Biochemist: Which surface of the target, a DUF7673 domain-containing protein from Pseudomonadales, does this nanobody cover?

Target: MKTQTLTREEFIAQFIAKQEQERANCADMRKDPQACATVLWKLACGDTSGGRAASALLLSLWNNHFAANMRDVMGNLDIKHTEAVLGLLEHMGGGCWLERYLTQDQIVRVIDQWGEFHEVRRVRA

Starting nanobody: QVQLVESGGGLVQAGGSLRLSCAASGLAPFLGTMGWFRQAPGKEREFVAAITRDGNTKYADSVKGRFTISRDNSKNTQYLQMNSLKPEDTAVYYCAARWKNSFGREELYRYWGQGTQVTVSS

Folding the sequences together gives this model.
């Protein structure tokens, strides 16, 4: 067989290699939680499926009044933004939350665009 | 959580004035729009006035020029100044709020107070 087209194994290997290169290109951002938060915030300000996904992630990291479905989040973000999610998550918890990296005005802007989509329904005791 | 508590209702003579207050607690600093609705006996609840975080206001036609809505973000409180009151203004007045920074229909207001009675006698 001639090498005019990729075999299934070659296509899969090439796809994986491309993904690893894209992740490597995010290394400086990935280790900088401020940069990760800023990248996600810029996407969250847009009216796109990625904006909806990024906003769910950000608001859930800000206050437990909001929730995110992580399969929806990761499924609607490209590699740059999934790397930003991972880099930001490494610094969450233990009293360290989103407001360390985003201002109140930035959070308000995300709430204005997306808050009513991500609000948790009240659960009565 | 957000909780809304109205005050300032009561009995007043036609032509008089009242000022309603609505204090918000919890995540109140992040509310986009606050407003007032009212319900007279035997009628459907109706929009009265609303104010956005940015200070934009909207009024029902029946109250324009007589009612003024305002908002003190430092106290998480909104106010409805009601002047030149008429018997037709008699109703239970409800404070309402939503996250989005736009007016929206009644169904979009997620948070509501208990209501305060306003009675205007002739």
């Amino acid at each position: 067989m001639k090498t005019q087209t990729l075999t299934r194994e070659e296509f899969i290997a090439q796809f994986i290699a491309k993904q690893e290169q894209e992740r490597a290109n995010c290394a400086d951002m990935r280790k900088d939680p401020q940069a990760c938060a800023t990248v996600l915030w810029k996407l969250a300000c847009g009216d796109t499926s990625g904006g909806r996904a990024a906003s769910a992630l950000l608001l859930s990291l800000w206050n437990n009044h909001f929730a995110a479905n992580m399969r929806d989040v990761m499924g609607n973000l490209d590699i740059k933004h999934t790397e930003a999610v991972l880099g930001l998550l490494e610094h969450m918890g233990g009293g360290c939350w989103l407001e360390r990296y985003l201002t109140q005005d930035q959070i308000v802007r995300v709430i204005d665009q997306w808050g009513e989509f991500h609000e948790v329904r009240r659960v009565r005791a | 959580q957000v909780q809304l508590v109205e005050s300032g209702g009561g009995l007043v003579q036609a032509g008089g004035s009242l000022r309603l207050s609505c204090a918000a607690s919890g995540l109140a600093p992040f509310l986009g729009t606050m407003g007032w609705f009212r319900q007279a006996p035997g009628k459907e609840r109706e929009f009265v006035a609303a104010i956005t975080r940015d200070g934009n206001t909207k009024y029902a036609d029946s109250v324009k020029g007589r009612f003024t809505i305002s908002r003190d973000n430092s106290k998480n409180t909104q106010y409805l100044q009601m002047n030149s009151l008429k018997p037709e203004d008699t109703a239970v007045y409800y404070c309402a709020a939503r996250w989005k920074n736009s007016f929206g229909r009644e169904e979009l207001y997620r948070y509501w107070g208990q209501g305060t009675q306003v009675t205007v006698s002739s």

Structural biologist: A patch of helices and loops mixing hydrophobic and charged side chains, around target residues Trp62 to Phe66 and Gln104 to Arg122. Every structure here is computed, and every effect reflects a model's rating of the interface, not a measurement. Numbering runs sequentially along each chain, without an antibody scheme.

Biochemist: Binder Leu27 rests on target Asn63 and His65, Arg98 pairs with target Glu116, Tyr111 hydrogen-bonds to target His65 and Glu119, and Pro29 has no consistent partner. In which direction does Leu27Phe + Pro29Ala + Arg98His + Tyr111Thr push binding?

Structural biologist: Downward, in the prediction. The variant cannot be placed reliably, so its contacts are unknown. Lost polar bonds could be responsible, but no mutation is isolated.

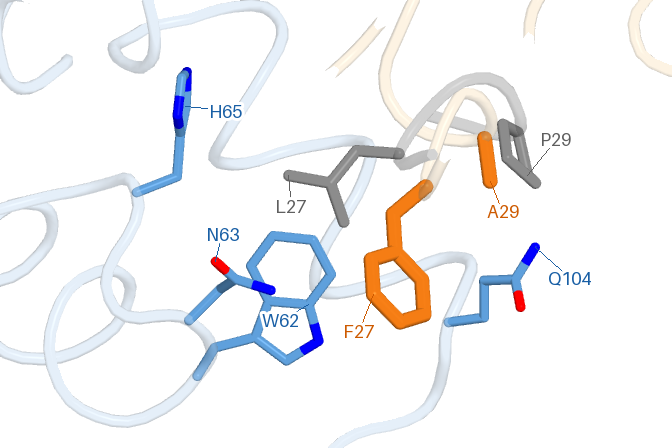
Leu27Phe + Pro29Ala overlaid on the earlier pose, with old side chains gray, new ones orange, and target Trp62, Asn63, His65 and Gln104 blue. Here and below, any dashes link polar atoms that lie close in one sampled model; only those that persist from model to model count as bonds in the text.

Biochemist: Binder Arg110, in CDR3, forms a salt bridge with target Glu119 but sits near target Arg121, a like charge. Does Arg110Glu leave binding intact?

Structural biologist: No, it impairs predicted binding, and no dependable pose emerges. Repulsion from Glu119 may outweigh any attraction to Arg121.

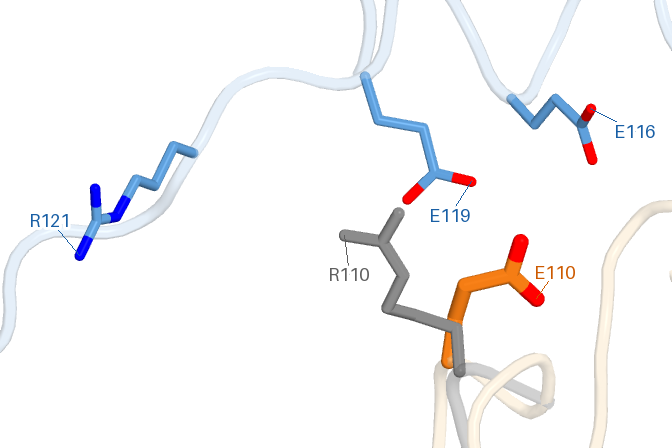
Arg110Glu beside target Glu116, Glu119 and Arg121.

Biochemist: Leu27Lys + Arg98Pro + Tyr111Phe alters the partners of target Asn63, His65, Glu116 and Glu119. What is the net effect?

Structural biologist: A net loss in modelled binding, with uncertain placement. Proline cannot form the salt bridge and phenylalanine lacks tyrosine's hydroxyl, though any of the three could matter.

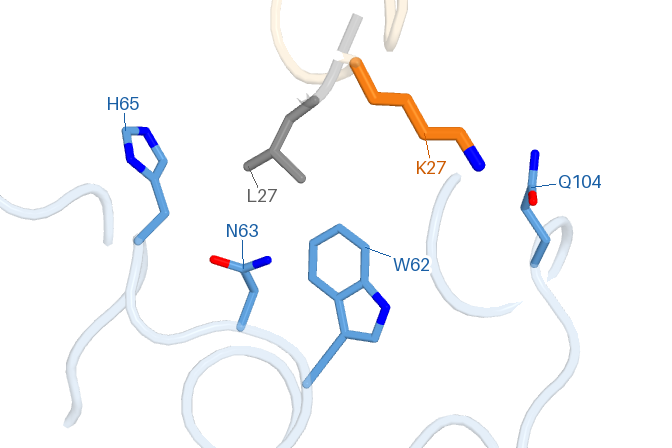
Leu27Lys overlaid on the earlier pose, near target Trp62, Asn63, His65 and Gln104.

Biochemist: Binder Phe30, in CDR1, lies against target Trp62, Gln104, Val108 and Ile111. Which way does Phe30Leu push binding?

Structural biologist: Downward, the model says, without settling on a pose. Leucine's shape may fit this largely hydrophobic patch less well.

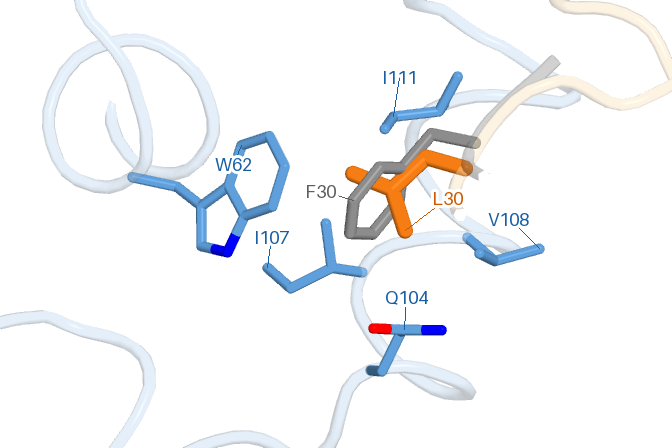
Phe30Leu among target Trp62, Gln104, Ile107, Val108 and Ile111.

Biochemist: Does Tyr111Asp, replacing the CDR3 residue hydrogen-bonded to target His65 and Glu119, leave binding intact?

Structural biologist: No, computed binding weakens and the geometry is unresolved. Aspartate is probably too short for those bonds, and may repel Glu119.

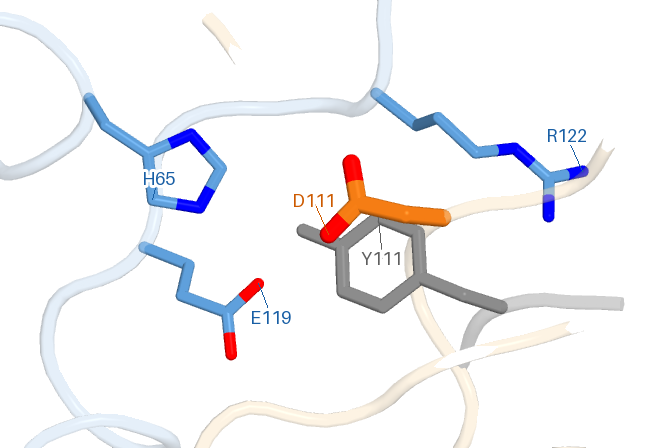
Tyr111Asp with target His65, Glu119 and Arg122.

Biochemist: Leu27Gln + Phe30Leu + Arg98His + Arg110Phe changes CDR1 packing around target Trp62 and His65, plus the salt bridges to target Glu116 and Glu119. What is the net effect?

Structural biologist: A predicted loss, with no trustworthy contacts to read. Phe30Leu is unfavorable alone, and removing both arginines may contribute.

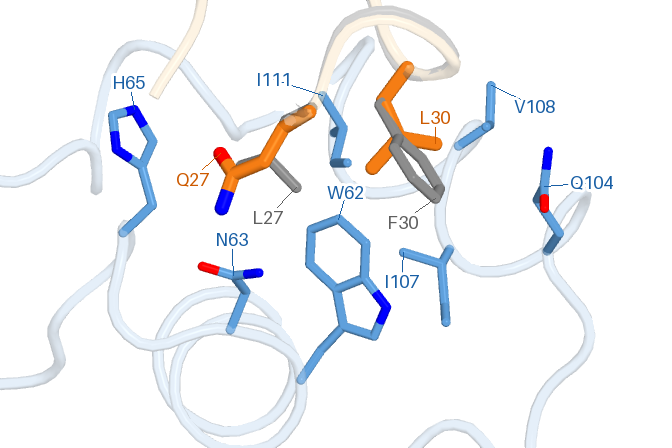
Phe30Leu + Leu27Gln overlaid on the earlier pose, near target Trp62, His65, Val108 and Ile111.

Biochemist: Tyr111Gly removes the side chain reaching target His65 and Glu119. In which direction does binding move?

Structural biologist: Downward, as modelled. The pose is uncertain, but glycine and aspartate both faring worse suggests that tyrosine's reach and hydrogen bonds matter.

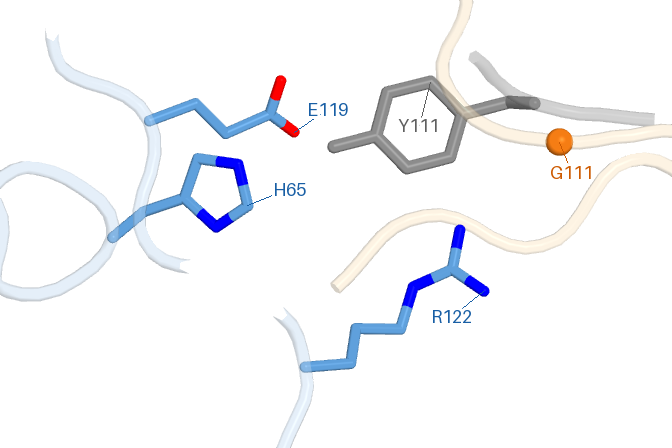
Tyr111Gly overlaid on the earlier pose, near target His65, Glu119 and Arg122.

Biochemist: Binder Arg53, in CDR2, leans on target Val108. Does Arg53Tyr preserve binding?

Structural biologist: No, expected binding drops, and the model cannot dock it convincingly. A flexible, positive side chain may better suit a spot near target Asp112.

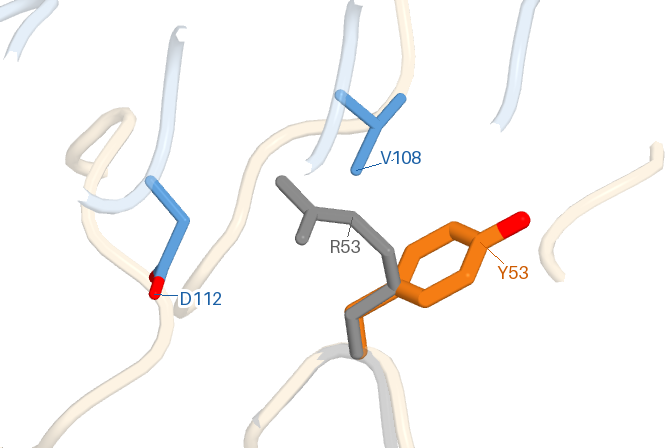
Arg53Tyr overlaid on the earlier pose, near target Val108 and Asp112.

Biochemist: Binder Lys100 makes a backbone hydrogen bond to target Glu116. What is the net effect of Leu27Asp + Arg98Gly + Lys100Gln + Arg110Lys, which also replaces both salt-bridging arginines and the leucine against target His65?

Structural biologist: A computed loss, without a clear binding mode. Shedding positive charge plausibly hurts beside the target's glutamates, but the mutations cannot be separated.

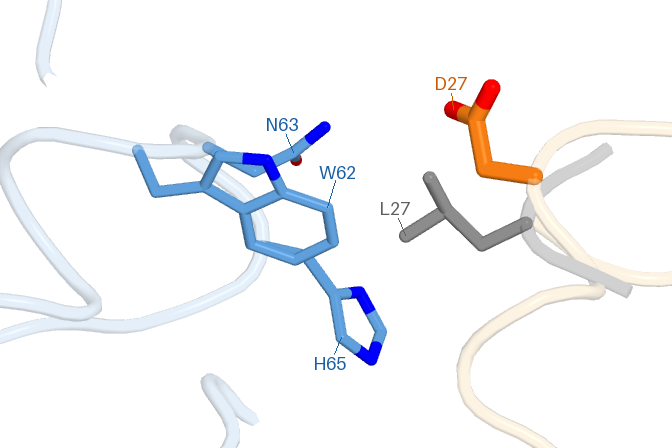
Leu27Asp overlaid on the earlier pose, near target Trp62, Asn63 and His65.

Biochemist: In CDR3, Trp99 contacts target His65, Ile111, Glu116 and Glu119, while Asn101 meets target Asp112. Binder Gly32 and Glu107 lack stable contacts. Where does Gly32Ala + Trp99Tyr + Asn101Ser + Glu107Asp push binding?

Structural biologist: Downward, by prediction, with no reliable structure to explain why. The starting design is still the incumbent.

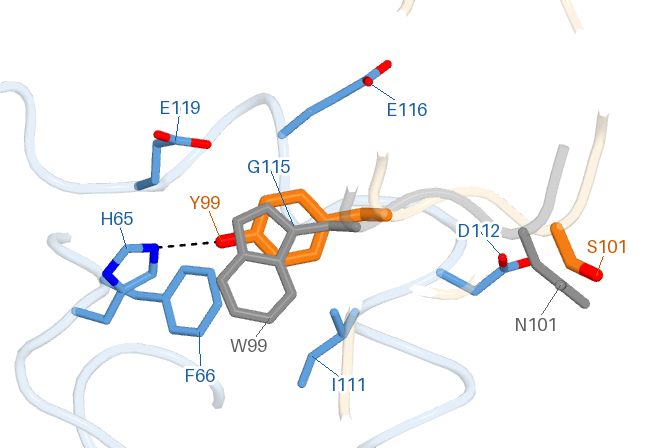
Trp99Tyr + Asn101Ser near target His65, Phe66, Ile111, Asp112, Glu116 and Glu119.

Biochemist: Binder Asn101 presses against target Asp112 and makes a backbone hydrogen bond with it. Does Asn101Ser alone leave binding intact?

Structural biologist: Yes, and it improves predicted binding, becoming the incumbent. Serine keeps the backbone bond and adds another hydrogen bond to Asp112, probably because its small hydroxyl suits the carboxylate. Binder Leu27, Phe30 and Trp99 also gain packing against target Trp62, Ile107 and Phe66, respectively. A losing combination can thus hide a useful mutation.

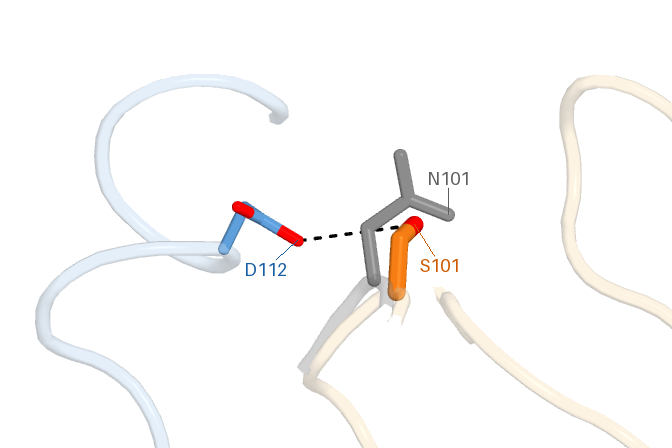
Asn101Ser beside target Asp112.

Biochemist: Binder Pro29 grazes target Gln104, and Leu108 grazes target Glu116. Binder Trp99 covers target His65, Phe66, Ile111, Glu116 and Glu119, hydrogen-bonding to both glutamates. What is the net effect of Pro29Met + Trp99Leu + Leu108Asp?

Structural biologist: A net gain in modelled binding, so all three carry forward. Met29 settles against target Gln104, while Asp108 stays peripheral. Leu99 gives up target His65 and the Glu119 hydrogen bond but reaches target Gly115, and binder Ser101 loses its added bond. Better packing may outweigh those losses, though no single mutation earns the credit.

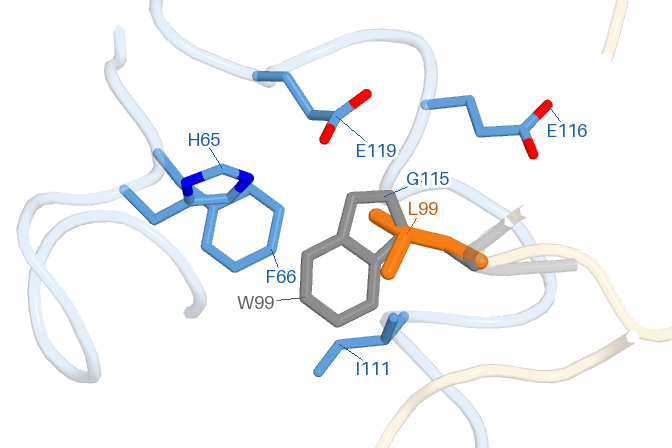
Trp99Leu among target His65, Phe66, Ile111, Gly115, Glu116 and Glu119.

Biochemist: Binder Phe30 now touches target Trp62, Gln104, Ile107, Val108 and Ile111. In which direction does Phe30Ile push binding?

Structural biologist: Upward in the prediction, giving a new incumbent. Ile30 keeps target Trp62 and Ile111 and trades the others for His65 and Phe66. Binder Met29, Lys100 and Ser101 gain packing against target Trp62, Glu116 and Asp112, respectively, though Ser101 loses its backbone bond. Isoleucine's branching may fit where leucine's does not, but the two sit in different backgrounds, so context could matter too.

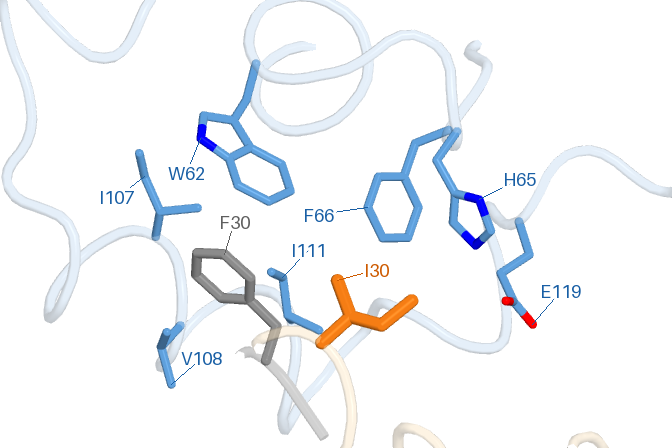
Phe30Ile among target Trp62, His65, Phe66, Ile107, Val108 and Ile111.

Biochemist: Ala28Ser + Thr52Asn + Asp54Thr + Ser102Asp spans all three CDRs, at positions without persistent target contacts. Does it leave binding intact?

Structural biologist: Yes, computed binding improves, and this becomes the incumbent. The new residues make no lasting contacts either, so the effect may be indirect, perhaps through loop shape. Binder Lys100 gains a hydrogen bond to the backbone of target Gln113, and Ser101 exchanges packing for its earlier hydrogen bonds to target Asp112.

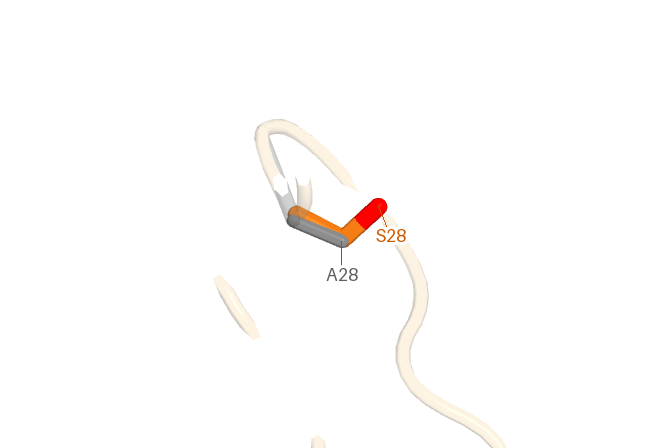
Ala28Ser, with no target residue close enough to draw.

Biochemist: Binder Leu99 nestles among target Phe66, Ile111, Gly115, Glu116 and Glu119, with a backbone bond to Glu116. What is the net effect of Leu99Tyr?

Structural biologist: A predicted loss. Tyrosine adds hydrogen bonds to target His65 and Glu119, but binder residues 99 and 100 lose their backbone bonds to target Glu116. Salt bridges from binder Arg53 to target Asp112 and binder Arg98 to target Glu116 also vanish. The larger ring probably nudges the loop out of position.

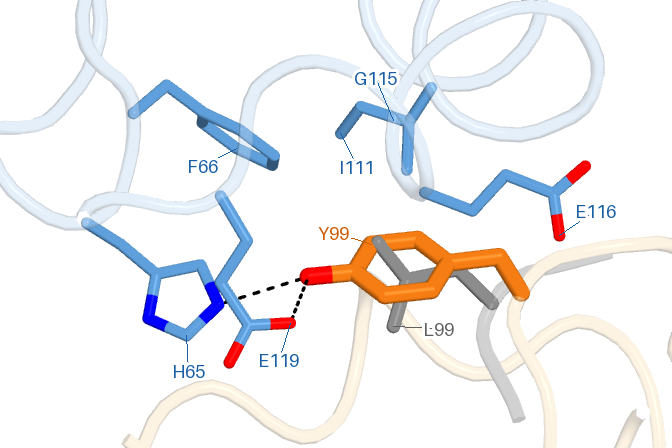
Leu99Tyr among target His65, Phe66, Ile111, Gly115, Glu116 and Glu119.

Biochemist: Leu99Ser + Lys100Leu + Asp108Met replaces that same leucine, the lysine bonded to target Gln113 and Glu116, and an aspartate skimming Glu116. Which way does binding go?

Structural biologist: Sharply downward, as modelled, with no credible pose. Losing hydrophobic packing and a positive charge could both contribute. The incumbent stays.

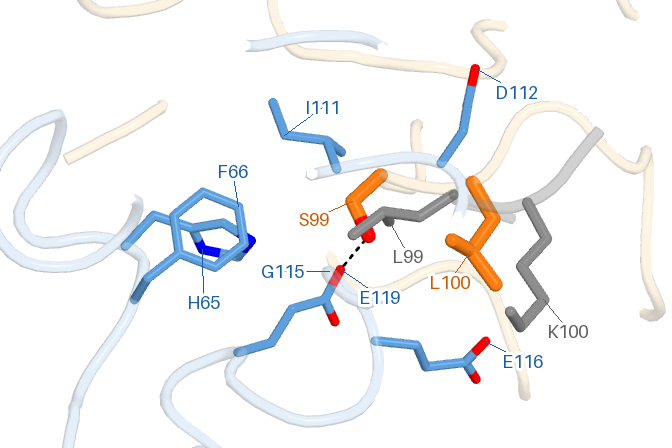
Leu99Ser + Lys100Leu near target Phe66, Ile111, Asp112, Gly115, Glu116 and Glu119.

Biochemist: Which design is best overall?

Structural biologist: The one carrying Ala28Ser + Pro29Met + Phe30Ile + Thr52Asn + Asp54Thr + Trp99Leu + Asn101Ser + Ser102Asp + Leu108Asp. Its predicted binding is far better than the starting design's, and its interface is confidently modelled.

Final nanobody: QVQLVESGGGLVQAGGSLRLSCAASGLSMILGTMGWFRQAPGKEREFVAAINRTGNTKYADSVKGRFTISRDNSKNTQYLQMNSLKPEDTAVYYCAARLKSDFGREEDYRYWGQGTQVTVSS

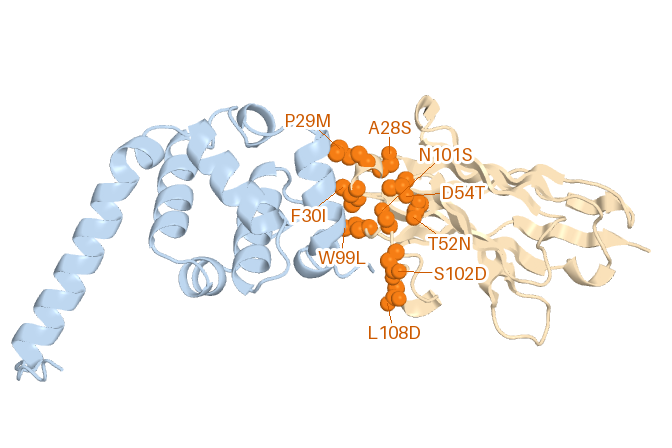
The whole final complex, with the target pale blue, the binder pale orange, and side chains that differ from the start as orange spheres.

Biochemist: So what does this target want from a binder?

Structural biologist: The predictions favor well-fitted hydrophobic side chains bordered by polar bonds. Binder Leu27, Met29 and Ile30 gather around target Trp62, while Ile30 and Leu99 cover target Phe66 and Ile111. Binder arginines 53, 98 and 110 pair with target Asp112, Glu116 and Glu119, respectively. Binder Lys100 bonds to target Gln113 and Glu116, a small serine at 101 to target Asp112, and Tyr111 to target His65 and Glu119. Support is thinner for binder positions 27, 29, 98 and 100, which change only in combinations.

In the binder, the predictions disfavor reversing the charge at 110, shortening Tyr111, and placing tyrosine at 53 or 99. They also caution against treating leucine and isoleucine as interchangeable at 30, or adding hydrogen bonds at the expense of the network around target Glu116.